# A helical minibinder for an ABC transporter protein

The starting design is a 76-residue minibinder that lays its second helix against an ABC transporter domain-containing protein from Bacillota, supported by the following loop and third helix.

Target: MSLIRLNNISKKYGKQVVLSNFNLEVEKGEFIGIKGESGKGKSTLLNIIGLLEDCEGNIFFEEKCISSNDTKKVQKLLRNRIGYLFQNFALIDDLSVYDNLKIVLKKSSKKEKMILIQQALEKVGLKDVINKKIYQLSGGEQQRVSVARLILQESDIILADEPTGSLDRKNALIIIKLLEKFHSEGKTIIMVSHDENLFKNCSRIINL

Starting binder: LEDIDEYFDSFVDLVVGLDEEDREDLLDAIEDFKDTAKYLYLIFKQQGSDREELFEEIRRSFRRQFRRRLRRARRR

Structure prediction before any mutation:
């Protein structure tokens, strides 16, 4: 039984065909790398899997057919099951680290939220940043805050779109080690990257 | 993001005068839906998608649940 199955997925923008009758089965616990030249639909494929974009064809999540137009199911999956890691971090610059992280926590007291957030920040190697505004952080620190958000969300599926693309080598290694840790914990990871060295950690590689 | 704050914060005044337990419950609901909307806004902003129907559904679901709870709390 596959975790995610794409059947005859097609996508085009105007006259430009990005995907044509694409098929994919994703098993729980895989670390899948998607590679290919720029403009070949890597991010589009990732966003179709993450239900951010519509498409022709069928998408199955745990054997249930899901449409990006089913807003209630999309909301639940993105809130509870699917976590994203983006090249540009997807953080609110003028808000604190605390404010950026609390939005993925479920009902809990402020005291409980503070404890959980501090623990997540420790797991990503960040100290004394909880009250800083995002714009006060380096890119490497911001991406670690984004990883802390994944920890707090407790998603079992991680979609990473060029997760080290804005980072120097040292910080990129830190992020990849965190992703390897997620994978060793049984999480499913689908990663888009241009960096061939990152694919050595993948259990499977897809060329687009 | 400011529109999300404005929308949900507009319901805060409606809980004035309720019992502390009911007020806390309704304020928690406001915060939960606001946080969900903010998180999804960040995710869809990265893709450049305008998923207005998703946010309309969140607001609609909130209004239904909030107004039901508010009416029950006011009858007490």
């Amino acid at each position: 039984m596959s975790l995610i199955r794409l059947n005859n997925i097609s996508k085009k923008y105007g006259k430009q065909v990005v995907l044509s009758n694409f098929n994919l089965e994703v098993e729980k616990g895989e670390f899948i790398g998607i590679k290919g030249e720029s403009g070949k639909g890597k991010s589009t494929l990732l966003n179709i899997i993450g239900l951010l974009e519509d498409c022709e064809g069928n998408i199955f999540f745990e054997e249930k057919c899901i449409s990006s137009n089913d807003t209630k199911k999309v909301q639940k999956l993105l809130r509870n099951r699917i976590g994203y890691l983006f090249q540009n971090f997807a953080l609110i610059d003028d808000l604190s680290v605390y404010d950026n992280l609390k939005i993925v926590l479920k009902k809990s007291s402020k005291k409980e939220k503070m404890i959980l957030i501090q623990q997540a920040l420790e797991k990503v190697g960040l100290k004394d940043v909880i009250n800083k505004k995002i714009y006060q952080l380096s890119g490497g620190e911001q991406q670690r805050v984004s990883v802390a958000r994944l920890i707090l969300q407790e998603s079992d599926i991680i979609l990473a779109d060029e997760p080290t693309g804005s980072l120097d080598r040292k910080n990129a290694l830190i992020i990849i080690k965190l992703l390897e840790k997620f994978h060793s914990e049984g999480k499913t990871i689908i990663m888009v990257s241009h960096d061939e060295n990152l694919f050595k950690n993948c259990s499977r590689i897809i060329n687009l | 993001l400011e529109d999300i704050d404005e929308y949900f914060d507009s319901f805060v005044d409606l809980v004035v005068g309720l019992d502390e337990e009911d007020r806390e419950d309704l304020l928690d609901a406001i915060e939960d839906f606001k946080d969900t909307a903010k998180y999804l806004y960040l995710i869809f902003k990265q893709q450049g998608s305008d998923r207005e129907e998703l946010f309309e559904e969140i607001r609609r679901s909130f209004r239904r649940q909030f107004r039901r709870r508010l009416r029950r709390a006011r009858r007490r």

Along helix 2, binder Tyr39 rests on target Ile103 and Val104, while binder Ile43 and Phe44 meet target Leu52. Helix 3 lies against target Thr71, Lys72 and Gln75. All structures and binding changes here are computed, and none is confirmed by measurement. Each mutant is compared with its parent, the best design so far.

## 1. E31D

Q: What does shortening an acid in helix 2 with E31D do?

A: Predicted binding is about the same, and the parent stays. Binder Glu31 forms a salt bridge with target Lys102, whereas Asp31 holds no lasting contact. The bridge seems dispensable in this design.

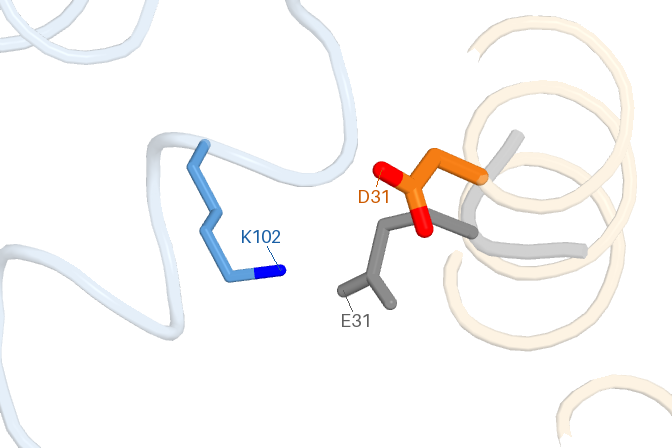
E31D near target Lys102, with the old side chain gray, the new one orange and the target blue. In every panel, a dashed line is a polar contact in that particular model; some don't hold up in repeat predictions, and the text doesn't count them.

## 2. R51I

Q: How does R51I fare in the loop after helix 2?

A: It is predicted to bind worse. Binder Arg51 hydrogen-bonds to the backbone of target Ser68, which an isoleucine side chain cannot do. Ile51 finds no regular partner and the binder sits differently, suggesting that arginine helps position it.

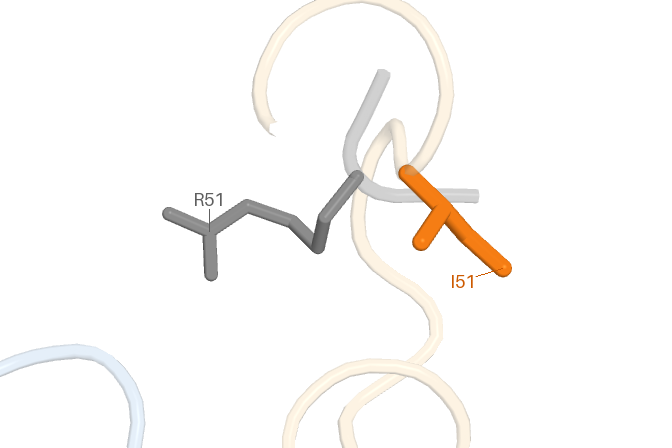
R51I, with the old binder laid onto the new pose and no target residue close enough to draw.

## 3. Y39V

Q: What follows when Y39V puts a small, branched side chain in helix 2?

A: A large predicted loss. Binder Tyr39 lies against target Ile103, Val104, Arg149 and Gln153, and hydrogen-bonds to Gln153. The mutant cannot be placed reliably, probably because valine supplies neither the ring's reach nor its hydroxyl.

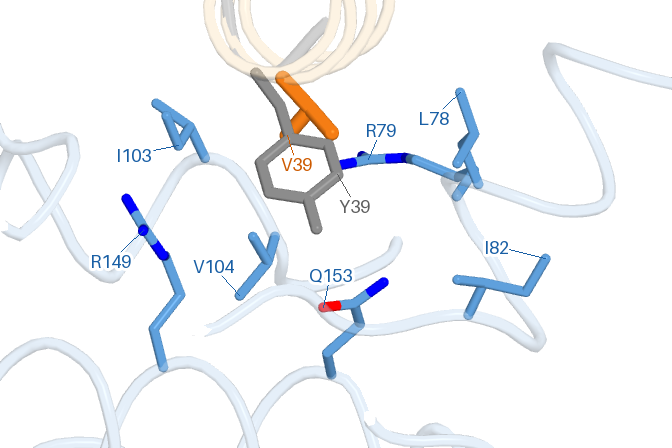
Y39V laid onto the parent's pose, near target Ile103, Val104, Arg149 and Gln153.

## 4. S49V

Q: How does the loop swap S49V affect the prediction?

A: Predicted binding is stronger, and this mutant becomes the parent. Binder Ser49 only grazes target Leu52, while Val49 rests against target Glu53. The added nonpolar surface may help, although the pose also shifts and binder Gln46 loses its hydrogen bond to target Asn88.

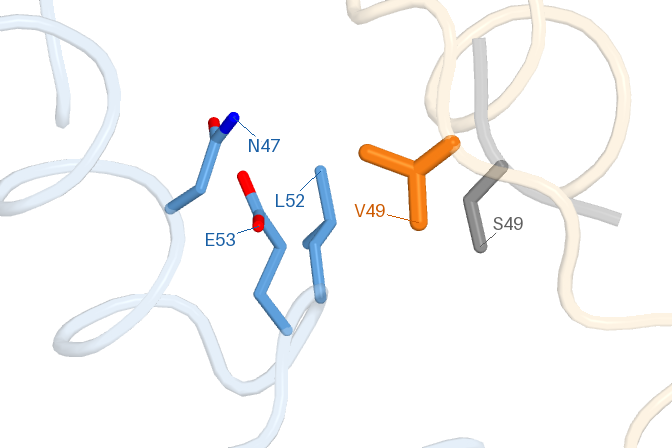
S49V beside target Asn47, Leu52 and Glu53.

## 5. D32F

Q: What happens when D32F trades an acid in helix 2 for an aromatic ring?

A: The mutant comes out far behind in the prediction. Binder Asp32 only brushes target Arg79, and Phe32 makes no consistent contact. These contacts do not explain so large a loss.

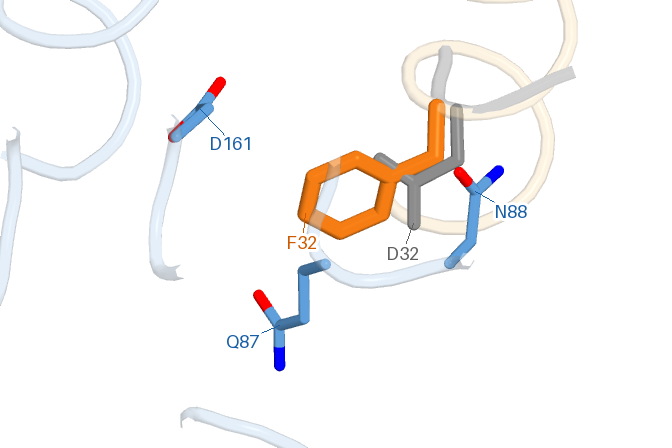
D32F near target Gln87, Asn88 and Asp161, with the old binder laid onto the new pose.

## 6. Y39N, L42Y, Q47W

Q: How do Y39N, L42Y and Q47W, all in helix 2, fare together?

A: Predicted binding is much weaker, with a different pose. Binder residue 39 leaves target Ile103, Val104 and Gln153 for Phe86 and Asn88. Binder residue 42 moves from target Ala90 and Ile92 to Leu52. Binder Gln47's hydrogen bonds to target Asn47 and Asp161 disappear, and Trp47 lies against target Arg79, Val104 and Gln153. The helix apparently no longer fits its original site, but no single swap can be blamed.

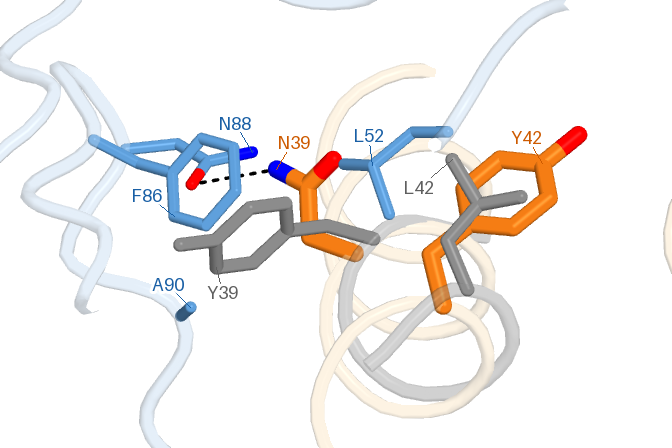
Y39N and L42Y near target Leu52, Phe86, Asn88 and Ala90, with the old binder laid onto the new pose.

## 7. Y39M

Q: What does Y39M do with its long, flexible side chain?

A: It is predicted to bind far worse. Binder Tyr39's packing and its hydrogen bond to target Gln153 give way to an uncertain placement of the whole binder. Taken with valine, this suggests that hydrophobicity alone cannot replace a ring with a polar tip.

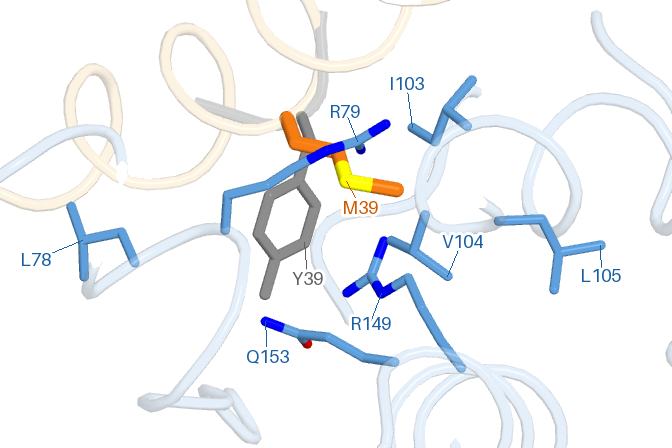
Y39M laid onto the parent's pose, near target Ile103, Val104, Arg149 and Gln153.

## 8. E31D

Q: How does E31D fare in the parent carrying Val49?

A: This time it brings a predicted loss. The salt bridge to target Lys102 again disappears, but now the pose shifts and binder Arg69 approaches target Lys107. Repulsion between these positive charges may contribute, so a swap's cost can depend on its parent.

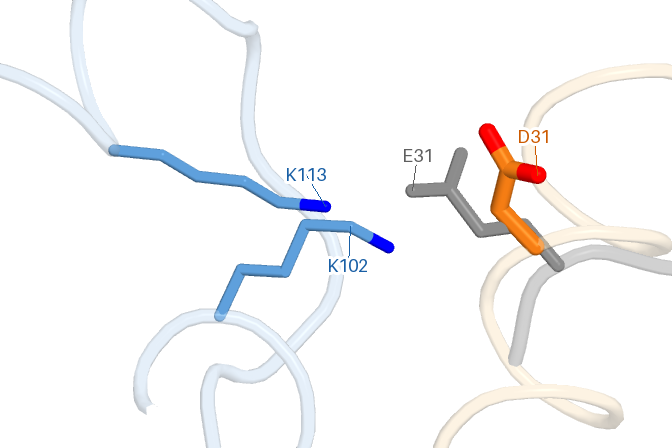
E31D near target Lys102 and Lys113.

## 9. I43V, F44E, L54Y

Q: What comes of combining I43V and F44E in helix 2 with L54Y in helix 3?

A: Predicted binding is far weaker, and no dependable pose emerges. In the parent, binder Ile43 meets target Leu52, Tyr84 and Phe86, Phe44 meets target Leu52 and Leu78, and Leu54 meets target Thr71 and Val74. Trimming a side chain and adding charge plausibly spoil this largely hydrophobic fit, though the swaps' effects cannot be separated.

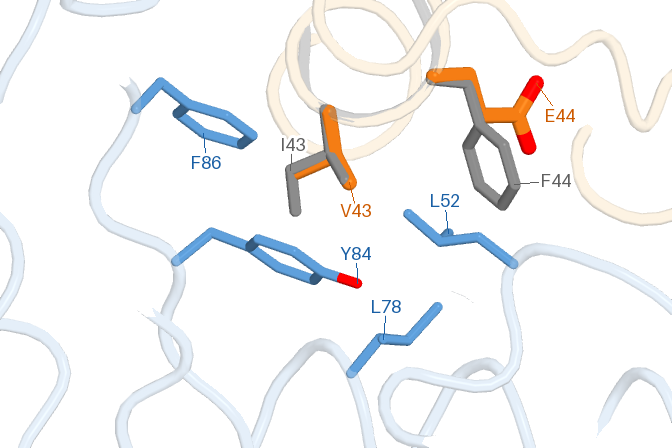
I43V and F44E beside target Leu52, Leu78, Tyr84 and Phe86.

## 10. D32N, D35E, Q47R

Q: Where do the polar swaps D32N, D35E and Q47R in helix 2 leave the design?

A: Behind the parent in the prediction. Binder Asp35 forms a salt bridge with target Lys102. In the shifted pose, Glu35 instead hydrogen-bonds to target Asn47 and sits near target Glu53, which may repel it. Binder Arg47 gives up glutamine's hydrogen bonds and merely skims the region around target Ile103, while binder Asn32 stays peripheral. Each swap's share is unknown.

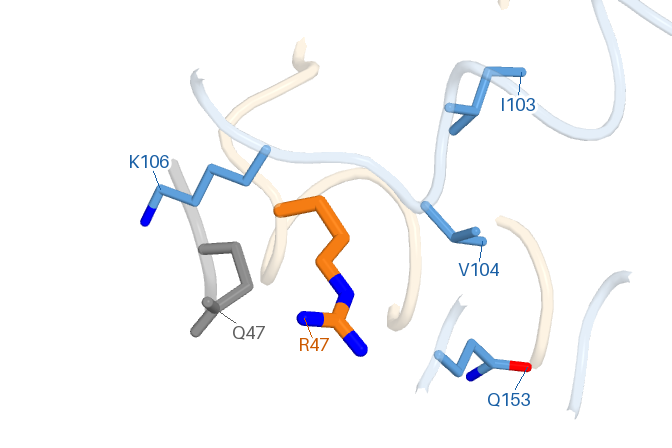
Q47R near target Ile103, Val104, Lys106 and Gln153, with the old binder laid onto the new pose.

## 11. L42Q

Q: What is the effect of placing an amide in helix 2 with L42Q?

A: The mutant is predicted to bind worse. Binder Leu42 covers target Ala90 and Ile92. Gln42 keeps the Ile92 contact and hydrogen-bonds to target Asn100 and Arg149, but those bonds may not repay the cost of taking an amide out of water.

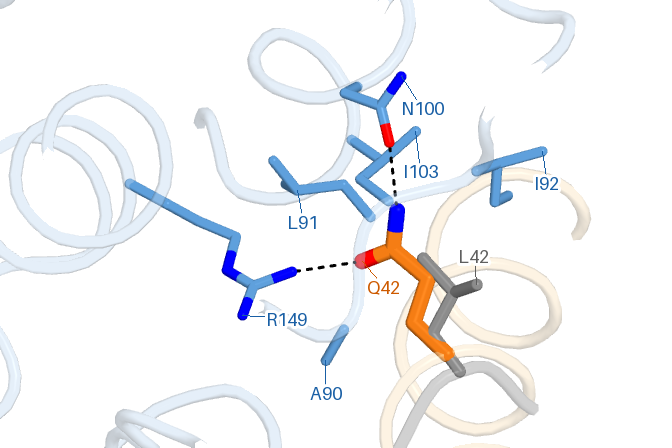
L42Q among target Ala90, Ile92, Asn100 and Arg149.

## 12. K38I

Q: How does K38I, which removes a charge from helix 2, compare?

A: It comes out ahead in the prediction and is carried forward. Binder Lys38 and Ile38 both lean on target Ile103, a nonpolar neighbor that probably suits isoleucine better. The pose also shifts, and a new salt bridge from binder Asp25 to target Lys107 may contribute.

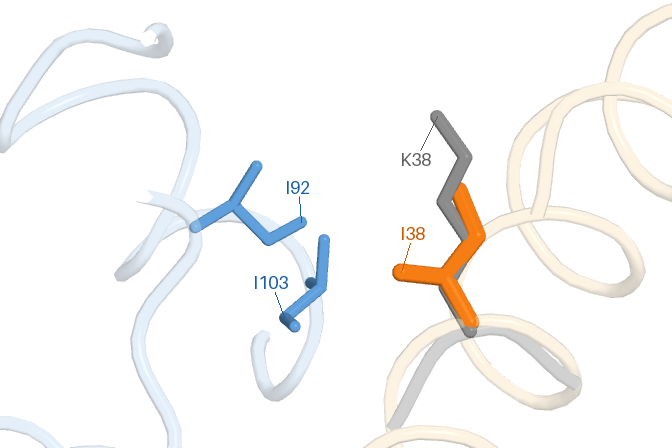
K38I beside target Ile92 and Ile103.

## 13. D32I, Q47Y, R51L

Q: What happens with D32I and Q47Y in helix 2, plus R51L in the loop?

A: The predicted loss is large, and the binder's placement is uncertain. Binder Asp32 is marginal in the parent, but Gln47 hydrogen-bonds to target Asn47 and Asp161, and Arg51 to the target backbone at Leu51, Leu52 and Ser68. Losing these polar anchors is a plausible cause, though no swap is isolated here.

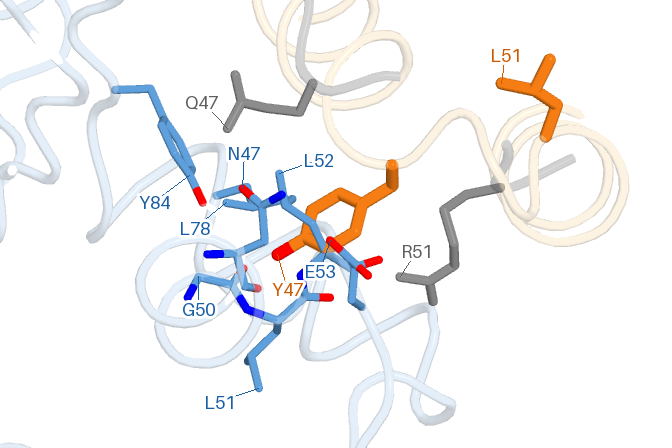
Q47Y and R51L laid onto the parent's pose, near target Asn47, Leu51, Leu52 and Glu53.

## 14. F44W

Q: What does enlarging a ring in helix 2 with F44W do?

A: It makes predicted binding much weaker. Binder Phe44 nestles against target Leu52 and Leu78, whereas Trp44 keeps no stable contact. Binder Glu57 also loses its packing against target Lys72. The site may be too tight for tryptophan.

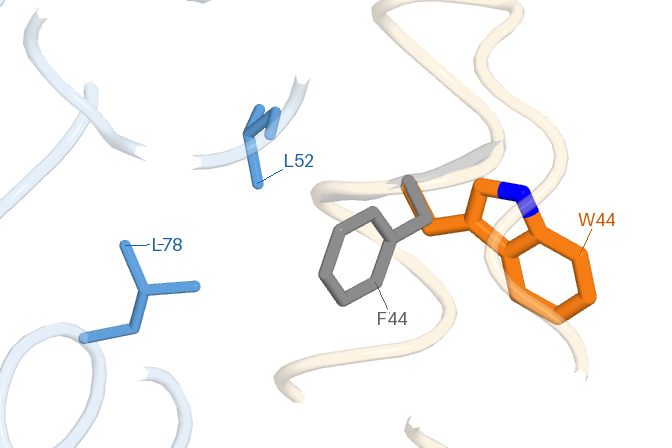
F44W beside target Leu52 and Leu78.

## 15. L40F, Q46E, Q47R

Q: How does the combination of L40F, Q46E and Q47R in helix 2 fare?

A: It gives a predicted gain, and all three swaps are kept. Binder Phe40 retains leucine's contacts with target Gln75 and Leu78 and adds Arg79. Binder Glu46 stays on target Phe86 and Ala90. Binder Arg47 keeps the hydrogen bond to target Asn47, adds one to the backbone of target Ser43, and forms a salt bridge with target Asp161.

Elsewhere, binder Arg51 settles against target Ser68, while binder Asp25 loses its bridge to target Lys107. Broader packing and charge pairing may both help, but Q47R also appears in mutant 10's predicted loss, and no swap earns the credit alone.

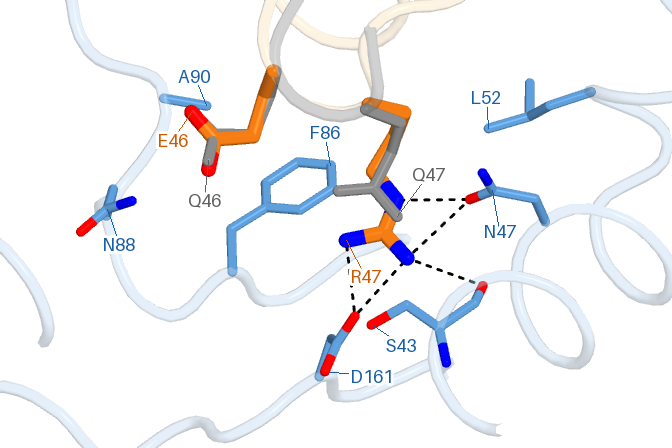
Q47R and Q46E among target Ser43, Asn47, Phe86, Ala90 and Asp161.

## What this target wants from a binder

Mutant 15 is the overall best and is predicted to bind far better than the start, with a confidently modelled interface. It carries K38I, L40F, Q46E, Q47R and S49V.

Final binder: LEDIDEYFDSFVDLVVGLDEEDREDLLDAIEDFKDTAIYFYLIFKERGVDREELFEEIRRSFRRQFRRRLRRARRR

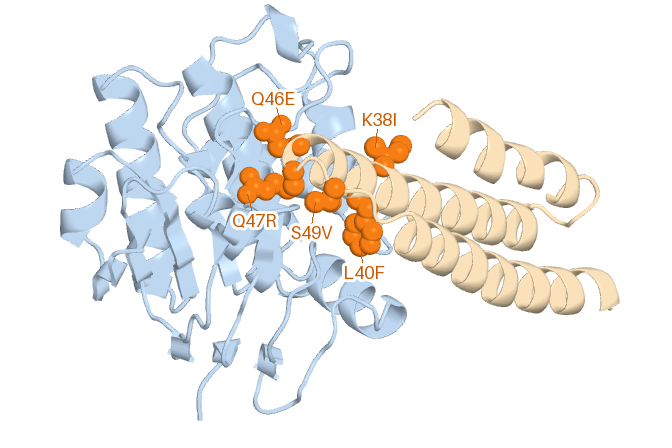
The final complex, with the target pale blue, the binder pale orange and the side chains that differ from the start as orange spheres.

The predictions favor a largely hydrophobic face on binder helix 2. Tyr39 lies on target Ile103 and Val104 and hydrogen-bonds to Gln153, Leu42 covers target Ile92, and Ile43 and Phe44 fit around target Leu52. Nonpolar Ile38 and Val49 each bring a predicted gain on the flanks, while Phe40 is supported only in combination.

Around that face, the favored designs have polar anchors: binder Glu31 and Asp35 at target Lys102, Arg51 at the target backbone, and glutamine or, in the right company, arginine at binder position 47 facing target Asn47 and Asp161.

The predictions argue against replacing binder Tyr39's ring, making position 42 polar, enlarging Phe44, or putting hydrophobic side chains at positions 32 and 51.